# Reading a minibinder's interface with GreA

The target is the bacterial transcription elongation factor GreA from Bacillota, possibly a single domain of it.

Target sequence: MADEVLLTQEGYDKLEAERDELVSVRRKEVSERLKEAISYGDLSENAEYDAAKNEQAELEERIHKLETMMRNATIVNEKDVKGDKVNVGLKVKVKDMDSKKSKEFIIVGSNESDPFSDPAKISNTSPVGRSLLGKKKGDKVEITVPDKILRYKIESISKAE

Starting binder, 63 residues in three helices: MSLSEEEYKEILEKRLLELYFELKSAGIEAKKQFKIMKKVVEKSGYSDFLMERLKAIFFYLNP

Co-folded model of the target and the binder:
């Protein structure tokens, strides 16, 4: 399978909860917003109607994406993960080759991320997280992000404690 | 009674995340989301702090 998604059990449960909320709650909310936008009467220049229709389409696309991720998920048990390659559940220390500063990350499933924590809990599907997966100590990676290319060297890989 | 600097920064972090998810749910592509949010951050009173938080959102969260 080309699109395998690596998750902890907690990560999978969060995807399931999000899918359930979107199906049971958010469809109704979006439908109500669409009905409200229509009630203003002039659809030819109604930005609220256009936004509501776009939100409706995005909601259905999000539900499909979540269902696909759940179908393709592989649950990773932290106790079974070897520490010689970056994987979900592990802490990674890198050196930013441009700034010369070291950073630490904990690689987590997409629903478990907390980008503001210290060390940051980064999604395994984020630009940085997916680029580090499978790499080893000493590996150099280049990561394209919206406004630049990051250059990291992996200094160490350890258990997230 | 005024908020501590840390309390105010937490409020700004929450607002930044809310804006990110609002733009994402509206179907705006990630590059355009970043551009929009960068303009908002650059006009704020804590632009250096919020710029680092904005980068963390786009570098470390699922697109």
């Amino acid at each position: 399978m080309a699109d395998e998604v690596l998750l902890t059990q907690e990560g999978y449960d969060k995807l399931e909860a999000e899918r359930d909320e979107l199906v049971s709650v958010r469809r109704k909310e979006v439908s109500e917003r669409l009905k409200e936008a229509i009630s203003y009467g002039d659809l030819s220049e109604n930005a609220e109607y256009d936004a509501a229709k776009n939100e409706q389409a995005e909601l259905e696309e999000r539900i499909h994406k979540l269902e696909t991720m759940m179908r393709n998920a592989t649950i990773v048990n932290e106790k079974d993960v070897k520490g010689d390659k970056v994987n979900v559940g592990l802490k990674v220390k890198v050196k930013d080759m441009d700034s010369k500063k070291s950073k630490e990350f904990i690689i987590v499933g997409s629903n478990e991320s907390d980008p503001f924590s210290d060390p940051a809990k980064i999604s395994n599907t984020s630009p940085v997280g997916r680029s580090l997966l499978g790499k080893k100590k000493g590996d150099k990676v280049e990561i394209t992000v919206p406004d630049k290319i990051l250059r990291y060297k992996i200094e160490s890989i350890s258990k997230a404690e | 009674m005024s908020l501590s600097e840390e309390e105010y920064k937490e409020i700004l972090e929450k607002r930044l995340l809310e804006l990110y998810f609002e733009l994402k749910s509206a179907g705006i592509e990630a590059k355009k989301q970043f551009k929009i949010m960068k303009k908002v951050v650059e006009k704020s009173g804590y632009s250096d702090f919020l710029m680092e938080r904005l980068k963390a959102i786009f570098f470390y969260l699922n697109p």

The site on GreA combines a nonpolar patch (Phe105, Pro115, Phe116, Ala120, Ile122, Val128), a polar stretch around Ser123 and Ser126, and a turn and its flanks from Val145 to Leu150. All structures and effects here come from prediction, and real binding may differ.

Each step makes changes to the baseline, the best binder so far, and they carry forward only if predicted binding improves.

## Step 1

Q: What do M51F and F59Y do?

A: Predicted binding is greatly improved, and both enter the baseline. In helix 3, binder Tyr59 keeps the backbone hydrogen bonds to target Ser126 and Val128, stops packing against Val128, and gains packing and a hydrogen bond with Asp147. Binder Lys55 also no longer sits near the like charge of target Lys148. Position 51 has no steady contact either way, so the new hydroxyl is the likelier, though unproven, cause.

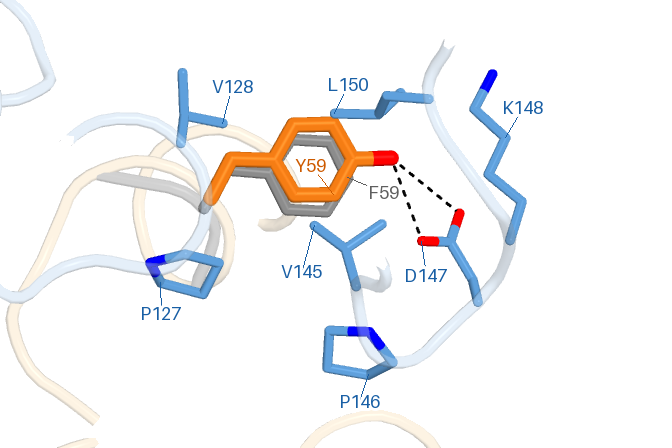
F59Y near target Val145, Asp147 and Leu150, with the old side chain gray, the new orange and target residues blue. The close-ups each come from a single predicted structure, whose polar contacts are dashed; the discussion ignores those that don't recur across predictions.

## Step 2

Q: How do E13V, A30F and F58M fare?

A: They are predicted to weaken binding. Binder Val13 still meets target Phe116, Met58 still meets Pro146, and Phe30 gains packing on Pro127 and Pro146. Binder Leu17, however, loses Phe116. That loss, or giving up the ring at 58, may outweigh the gain.

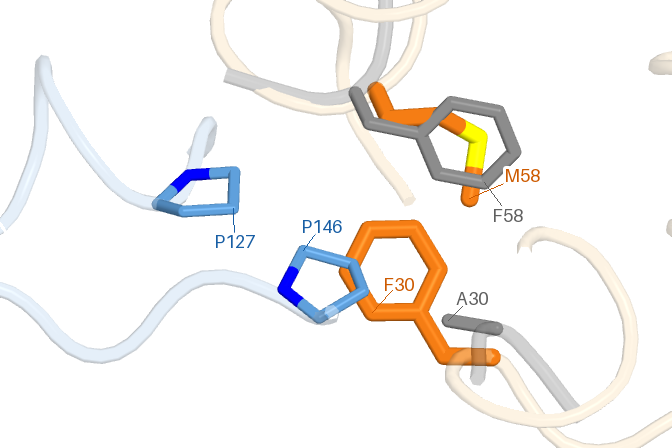
F58M and A30F beside target Pro127 and Pro146.

## Step 3

Q: What follows from A30Y, F34W and N62P?

A: The set is predicted to be advantageous and is kept. In helix 2, binder Tyr30 packs against target Pro146, which alanine only grazed, and Trp34 retains Pro146 and Asp147. Binder Pro62 trades a hydrogen bond to target Thr125 for packing on Ser123. Rings suit proline's nonpolar face, and Pro62 may stiffen the tail, but their contributions cannot be separated.

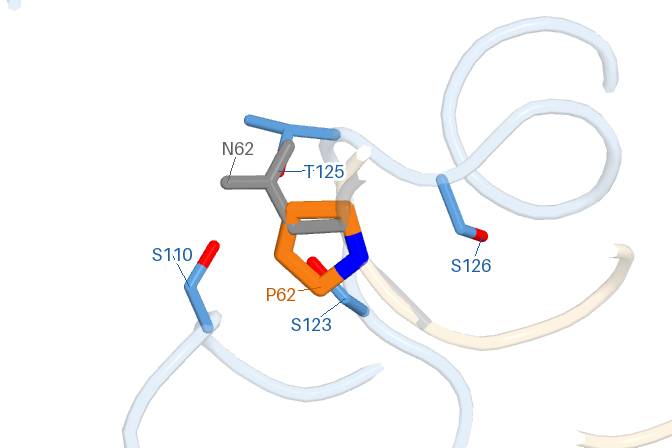
N62P among target Ser110, Ser123, Thr125 and Ser126.

## Step 4

Q: What is the effect of E13Y and R53Y?

A: Predicted binding is reduced. Both tyrosines contact target Phe116, as the old residues did, but binder Leu17 and Ile57 lose it, and binder Tyr60 loses target Ala120. The added rings may crowd out existing packing.

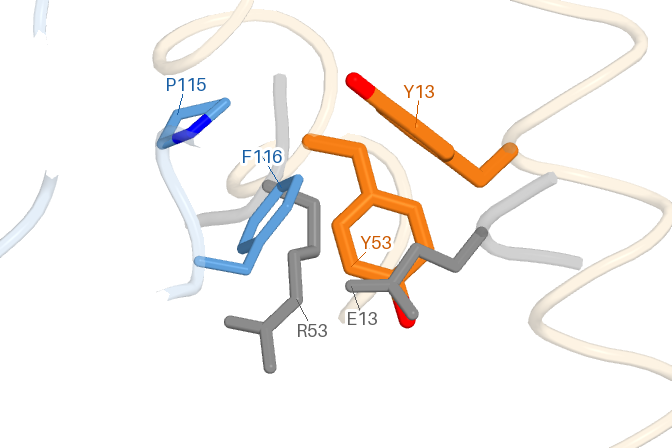
E13Y and R53Y near target Pro115 and Phe116.

## Step 5

Q: How does the binder respond to E13Q, K35E and K55Q?

A: These are predicted to strengthen binding and join the baseline. Binder Gln55 hydrogen-bonds to target Asp147, which lysine hardly reached. Binder Gln13 stays on target Phe116, and position 35 has no steady contact. The new bond is a plausible explanation, though untested alone.

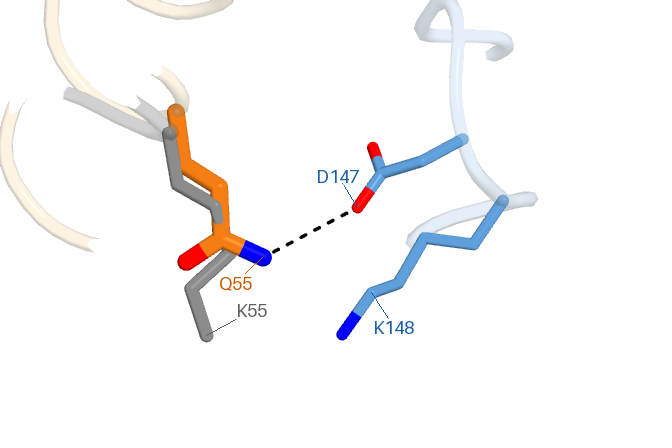
K55Q beside target Asp147 and Lys148.

## Step 6

Q: What do S4T and S25A do?

A: Predicted binding is essentially unchanged. Neither binder position, near the N-terminus or in helix 1, steadily contacts GreA before or after.

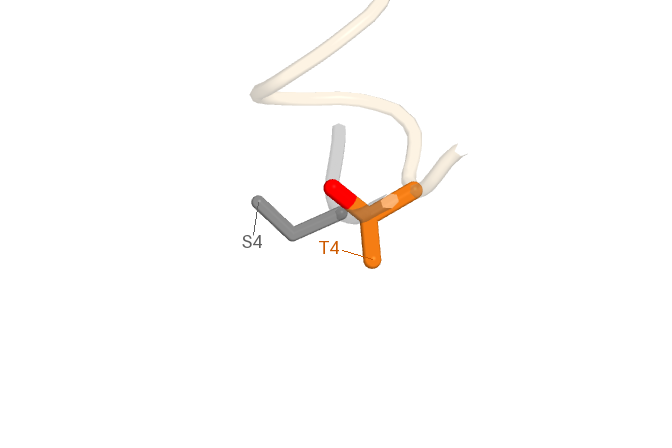
S4T, with no target residue close enough to draw.

## Step 7

Q: What comes of E10K, K31E and R53Q?

A: They are predicted to be tolerated, without gain. The charge reversals at binder positions 10 and 31 lie outside the interface. Binder Gln53 packs on target Phe116 as arginine did, suggesting that this contact needs no charge.

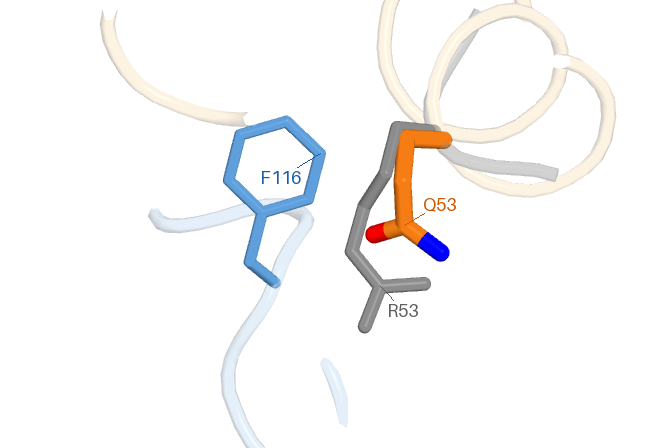
R53Q beside target Phe116.

## Step 8

Q: How do S47P and F49Y fare?

A: Predicted binding stays about level. Both sit early in the binder's third helix, where neither old nor new side chains steadily touch GreA.

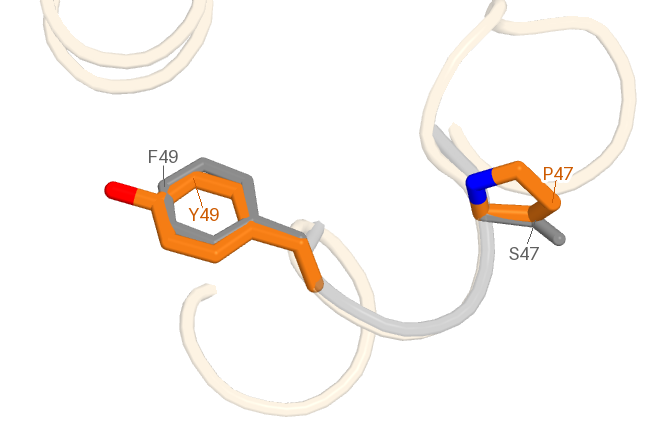
S47P and F49Y, with the old binder laid onto the new pose and no target residue near enough to draw.

## Step 9

Q: What follows from F51N, P62E and P63L?

A: The combination is predicted to be damaging. Binder position 51 loses a faint touch on target Asp147, Glu62 packs on Ser110 instead of Ser123, and Leu63 keeps Pro127. Replacing the prolines may loosen the tail.

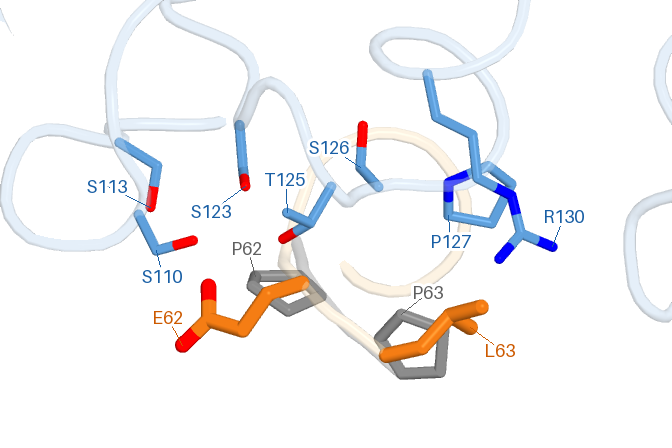
P62E and P63L near target Ser110, Ser123 and Pro127.

## Step 10

Q: What is the effect of L61R, P62A and P63I?

A: Predicted binding is sharply reduced. Binder Arg61 keeps target Pro115 and adds a hydrogen bond to Ser113, while Ile63 keeps Pro127. Binder Ala62 only brushes target Ser123 and its neighbours, so the new bond may not make up for a less settled tail.

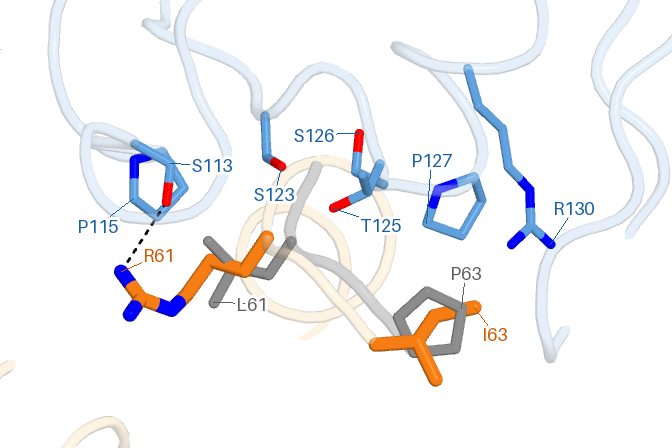
L61R and P63I near target Ser113, Pro115 and Pro127.

## Step 11

Q: What do R53Q and L61Y do?

A: They are predicted to weaken binding. Binder Gln53 keeps target Phe116, and Tyr61 adds Ser113 to its Pro115 contact. However, binder Tyr30 and Pro63 lose target Pro146 and Pro127, respectively. Since R53Q is tolerated in step 7, the bulkier Tyr61 probably shifts the fit.

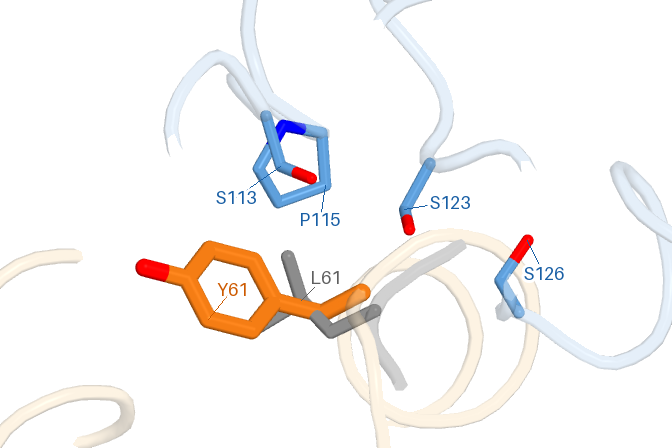
L61Y near target Ser113 and Pro115.

## Step 12

Q: What comes of S47P with R53Q?

A: Predicted binding holds about steady. Binder position 47 remains off the interface and Gln53 preserves contact with target Phe116, which supports L61Y as the cause in step 11.

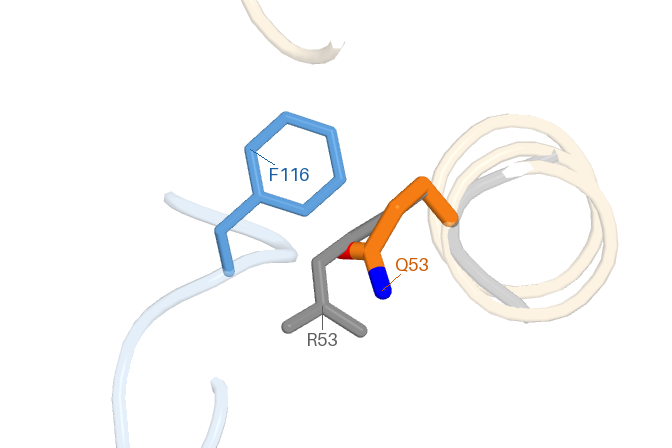
R53Q beside target Phe116, with the old binder laid onto the new pose.

## Step 13

Q: How do R53K, F58W and P62L fare?

A: They are predicted to be very damaging. Binder Lys53 and Trp58 retain target Phe116 and Pro146, but Leu62 gives up packing on Ser123. Binder Tyr30 and Pro63 also lose their target prolines. Extra bulk at 58 or a freer tail could be responsible.

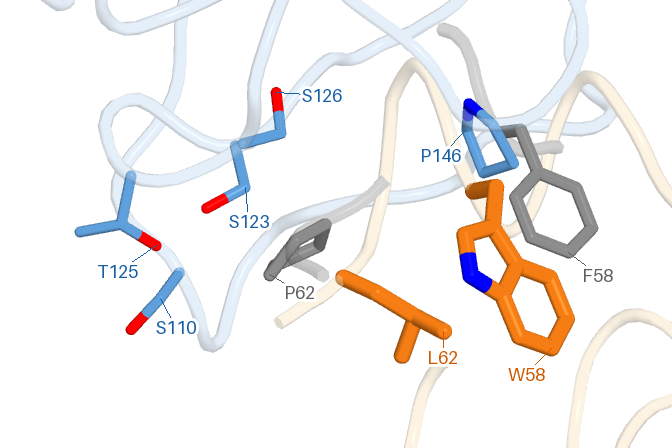
P62L and F58W near target Ser123 and Pro146.

## Step 14

Q: What follows from I57V, Y59V and L61F?

A: Predicted binding is greatly reduced. These binder positions previously met target Phe116, the Val145 to Leu150 region and Pro115, respectively. The variant cannot be placed reliably on GreA, so contacts cannot explain the result.

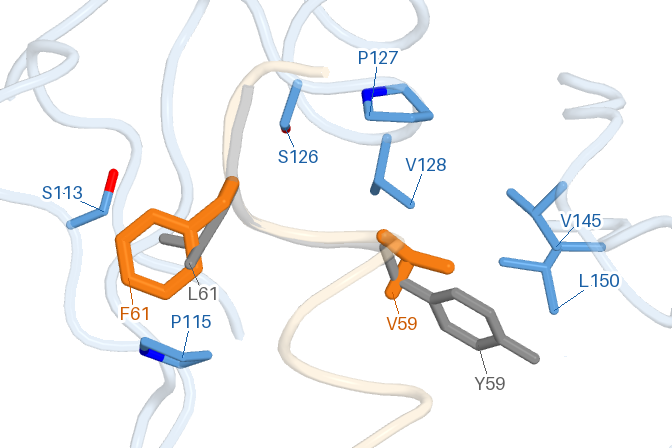
Y59V and L61F with target Pro115, Val128, Val145 and Leu150.

## Step 15

Q: What is the effect of R53K and A56M?

A: The pair is predicted to be tolerated, with no advantage. Both binder residues still contact target Phe116, although Met56 loses Pro115 and binder Pro63 loses target Pro127. These peripheral contacts seem dispensable here.

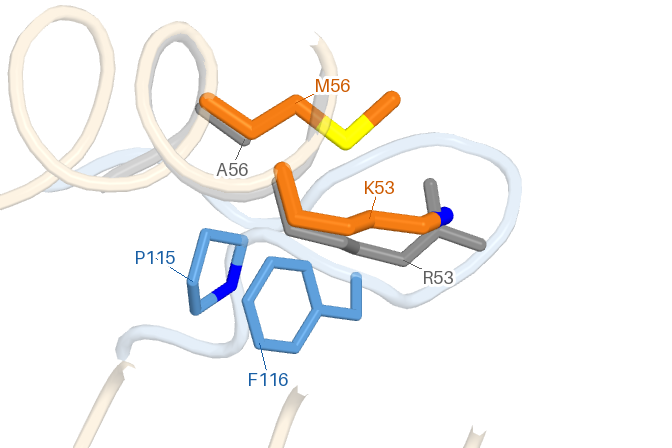
A56M and R53K beside target Pro115 and Phe116.

## Step 16

Q: What do Y60W and P62L do?

A: Predicted binding falls steeply. Binder Trp60 keeps tyrosine's packing on target Phe105, Pro115, Ala120, Ile122 and Val128 and its backbone bond with Ser123, adding one to Ser126. Binder Leu62 only skims the surface, and Pro63 loses target Pro127. P62L also features in step 13, making it a suspect, though tryptophan may be too large.

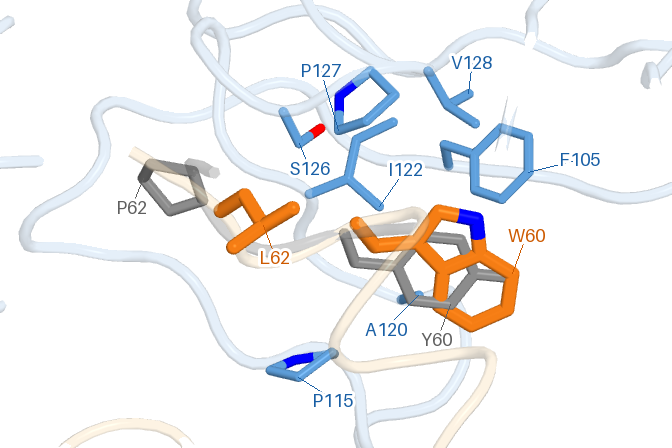
Y60W and P62L near target Phe105, Ile122 and Ser126, with the old binder laid onto the new pose.

## Step 17

Q: What comes of Q13E, W34F and Y59F?

A: Restoring these starting residues is predicted to weaken binding. Binder positions 13 and 34 keep their partners. Binder Phe59 packs on target Val128, Val145, Lys148 and Leu150 but loses the hydrogen bond to Asp147, again suggesting that the hydroxyl matters.

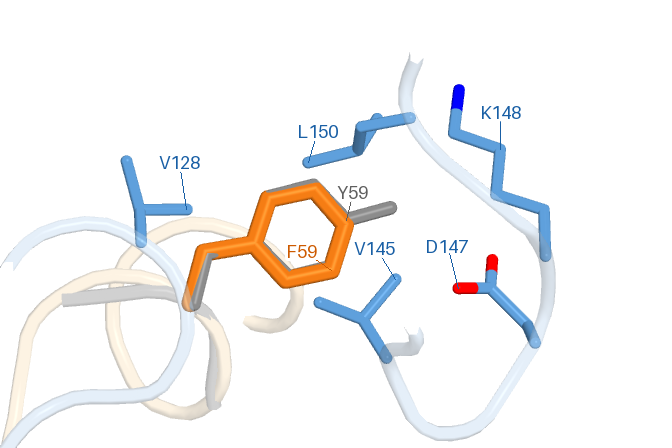
Y59F among target Val128, Val145, Asp147, Lys148 and Leu150.

## Step 18

Q: How do R53E, Y59S and P62I fare?

A: Predicted binding is much reduced. Binder Glu53 keeps target Phe116 and Ile62 moves to Ser110, while Ser59 retains only its backbone bond with Val128. Binder Gln55 and Ala56 lose their contacts too. Target Asp147 gains a hydrogen bond from binder Trp34 and a salt bridge from binder Lys38, but these apparently cannot replace what is lost.

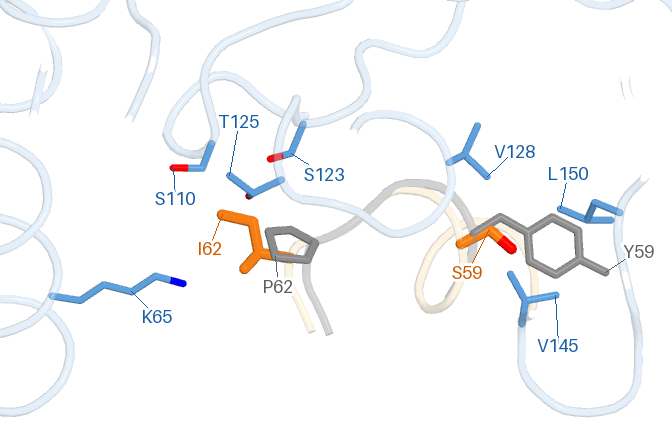
Y59S and P62I near target Ser110, Val128, Val145 and Leu150.

## Step 19

Q: What follows from F58Y, L61A and P63I?

A: The set is predicted to be damaging. Binder Tyr58 and Ile63 keep target Pro146 and Pro127, but Ala61 loses Pro115. Alanine is probably too short to take leucine's place.

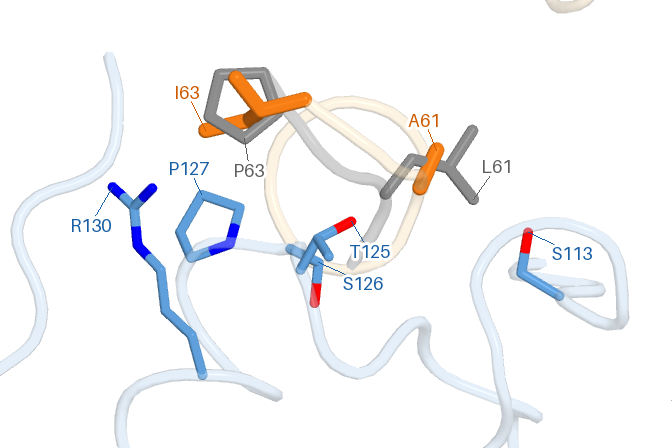
L61A and P63I near target Ser113 and Pro127, with the old binder laid onto the new pose.

## What GreA wants from a binder

The best design comes from step 5 and carries E13Q, A30Y, F34W, K35E, M51F, K55Q, F59Y and N62P. Its predicted binding is greatly improved over the start, with a confidently modelled interface.

Final binder: MSLSEEEYKEILQKRLLELYFELKSAGIEYKKQWEIMKKVVEKSGYSDFLFERLQAIFYYLPP

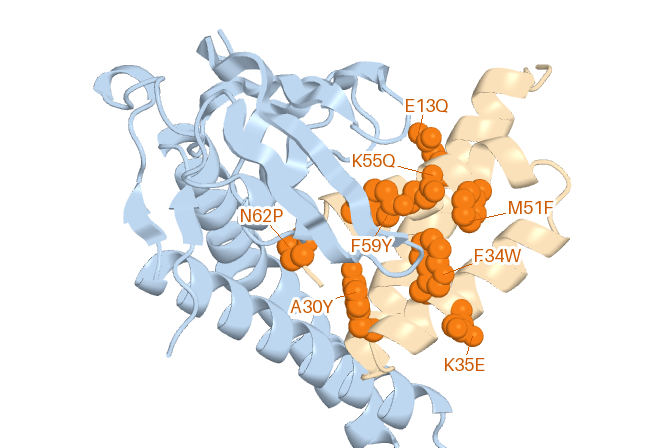
The final complex, with the target pale blue, the binder pale orange and side chains that differ from the start as orange spheres.

The predictions favor two central tyrosines anchored by backbone hydrogen bonds. Binder Tyr60 fills the target's nonpolar patch, while Tyr59 packs on target Val145 and Leu150 and, like binder Gln55, hydrogen-bonds to Asp147. They also favor aromatic binder residues at 30, 34 and 58 around target Pro146, with binder Gln13, Leu17 and Ile57 against target Phe116. At the tail, the preference is for a medium nonpolar Leu61 on target Pro115, followed by Pro62 on target Ser123.

Binder position 53 accepts arginine, lysine or glutamine, and changes away from the interface mostly matter little. Although these changes are only tested in combination, the predictions argue against crowding target Phe116 with rings, shrinking binder Tyr59, enlarging Tyr60, or replacing Phe58, Leu61 or Pro62.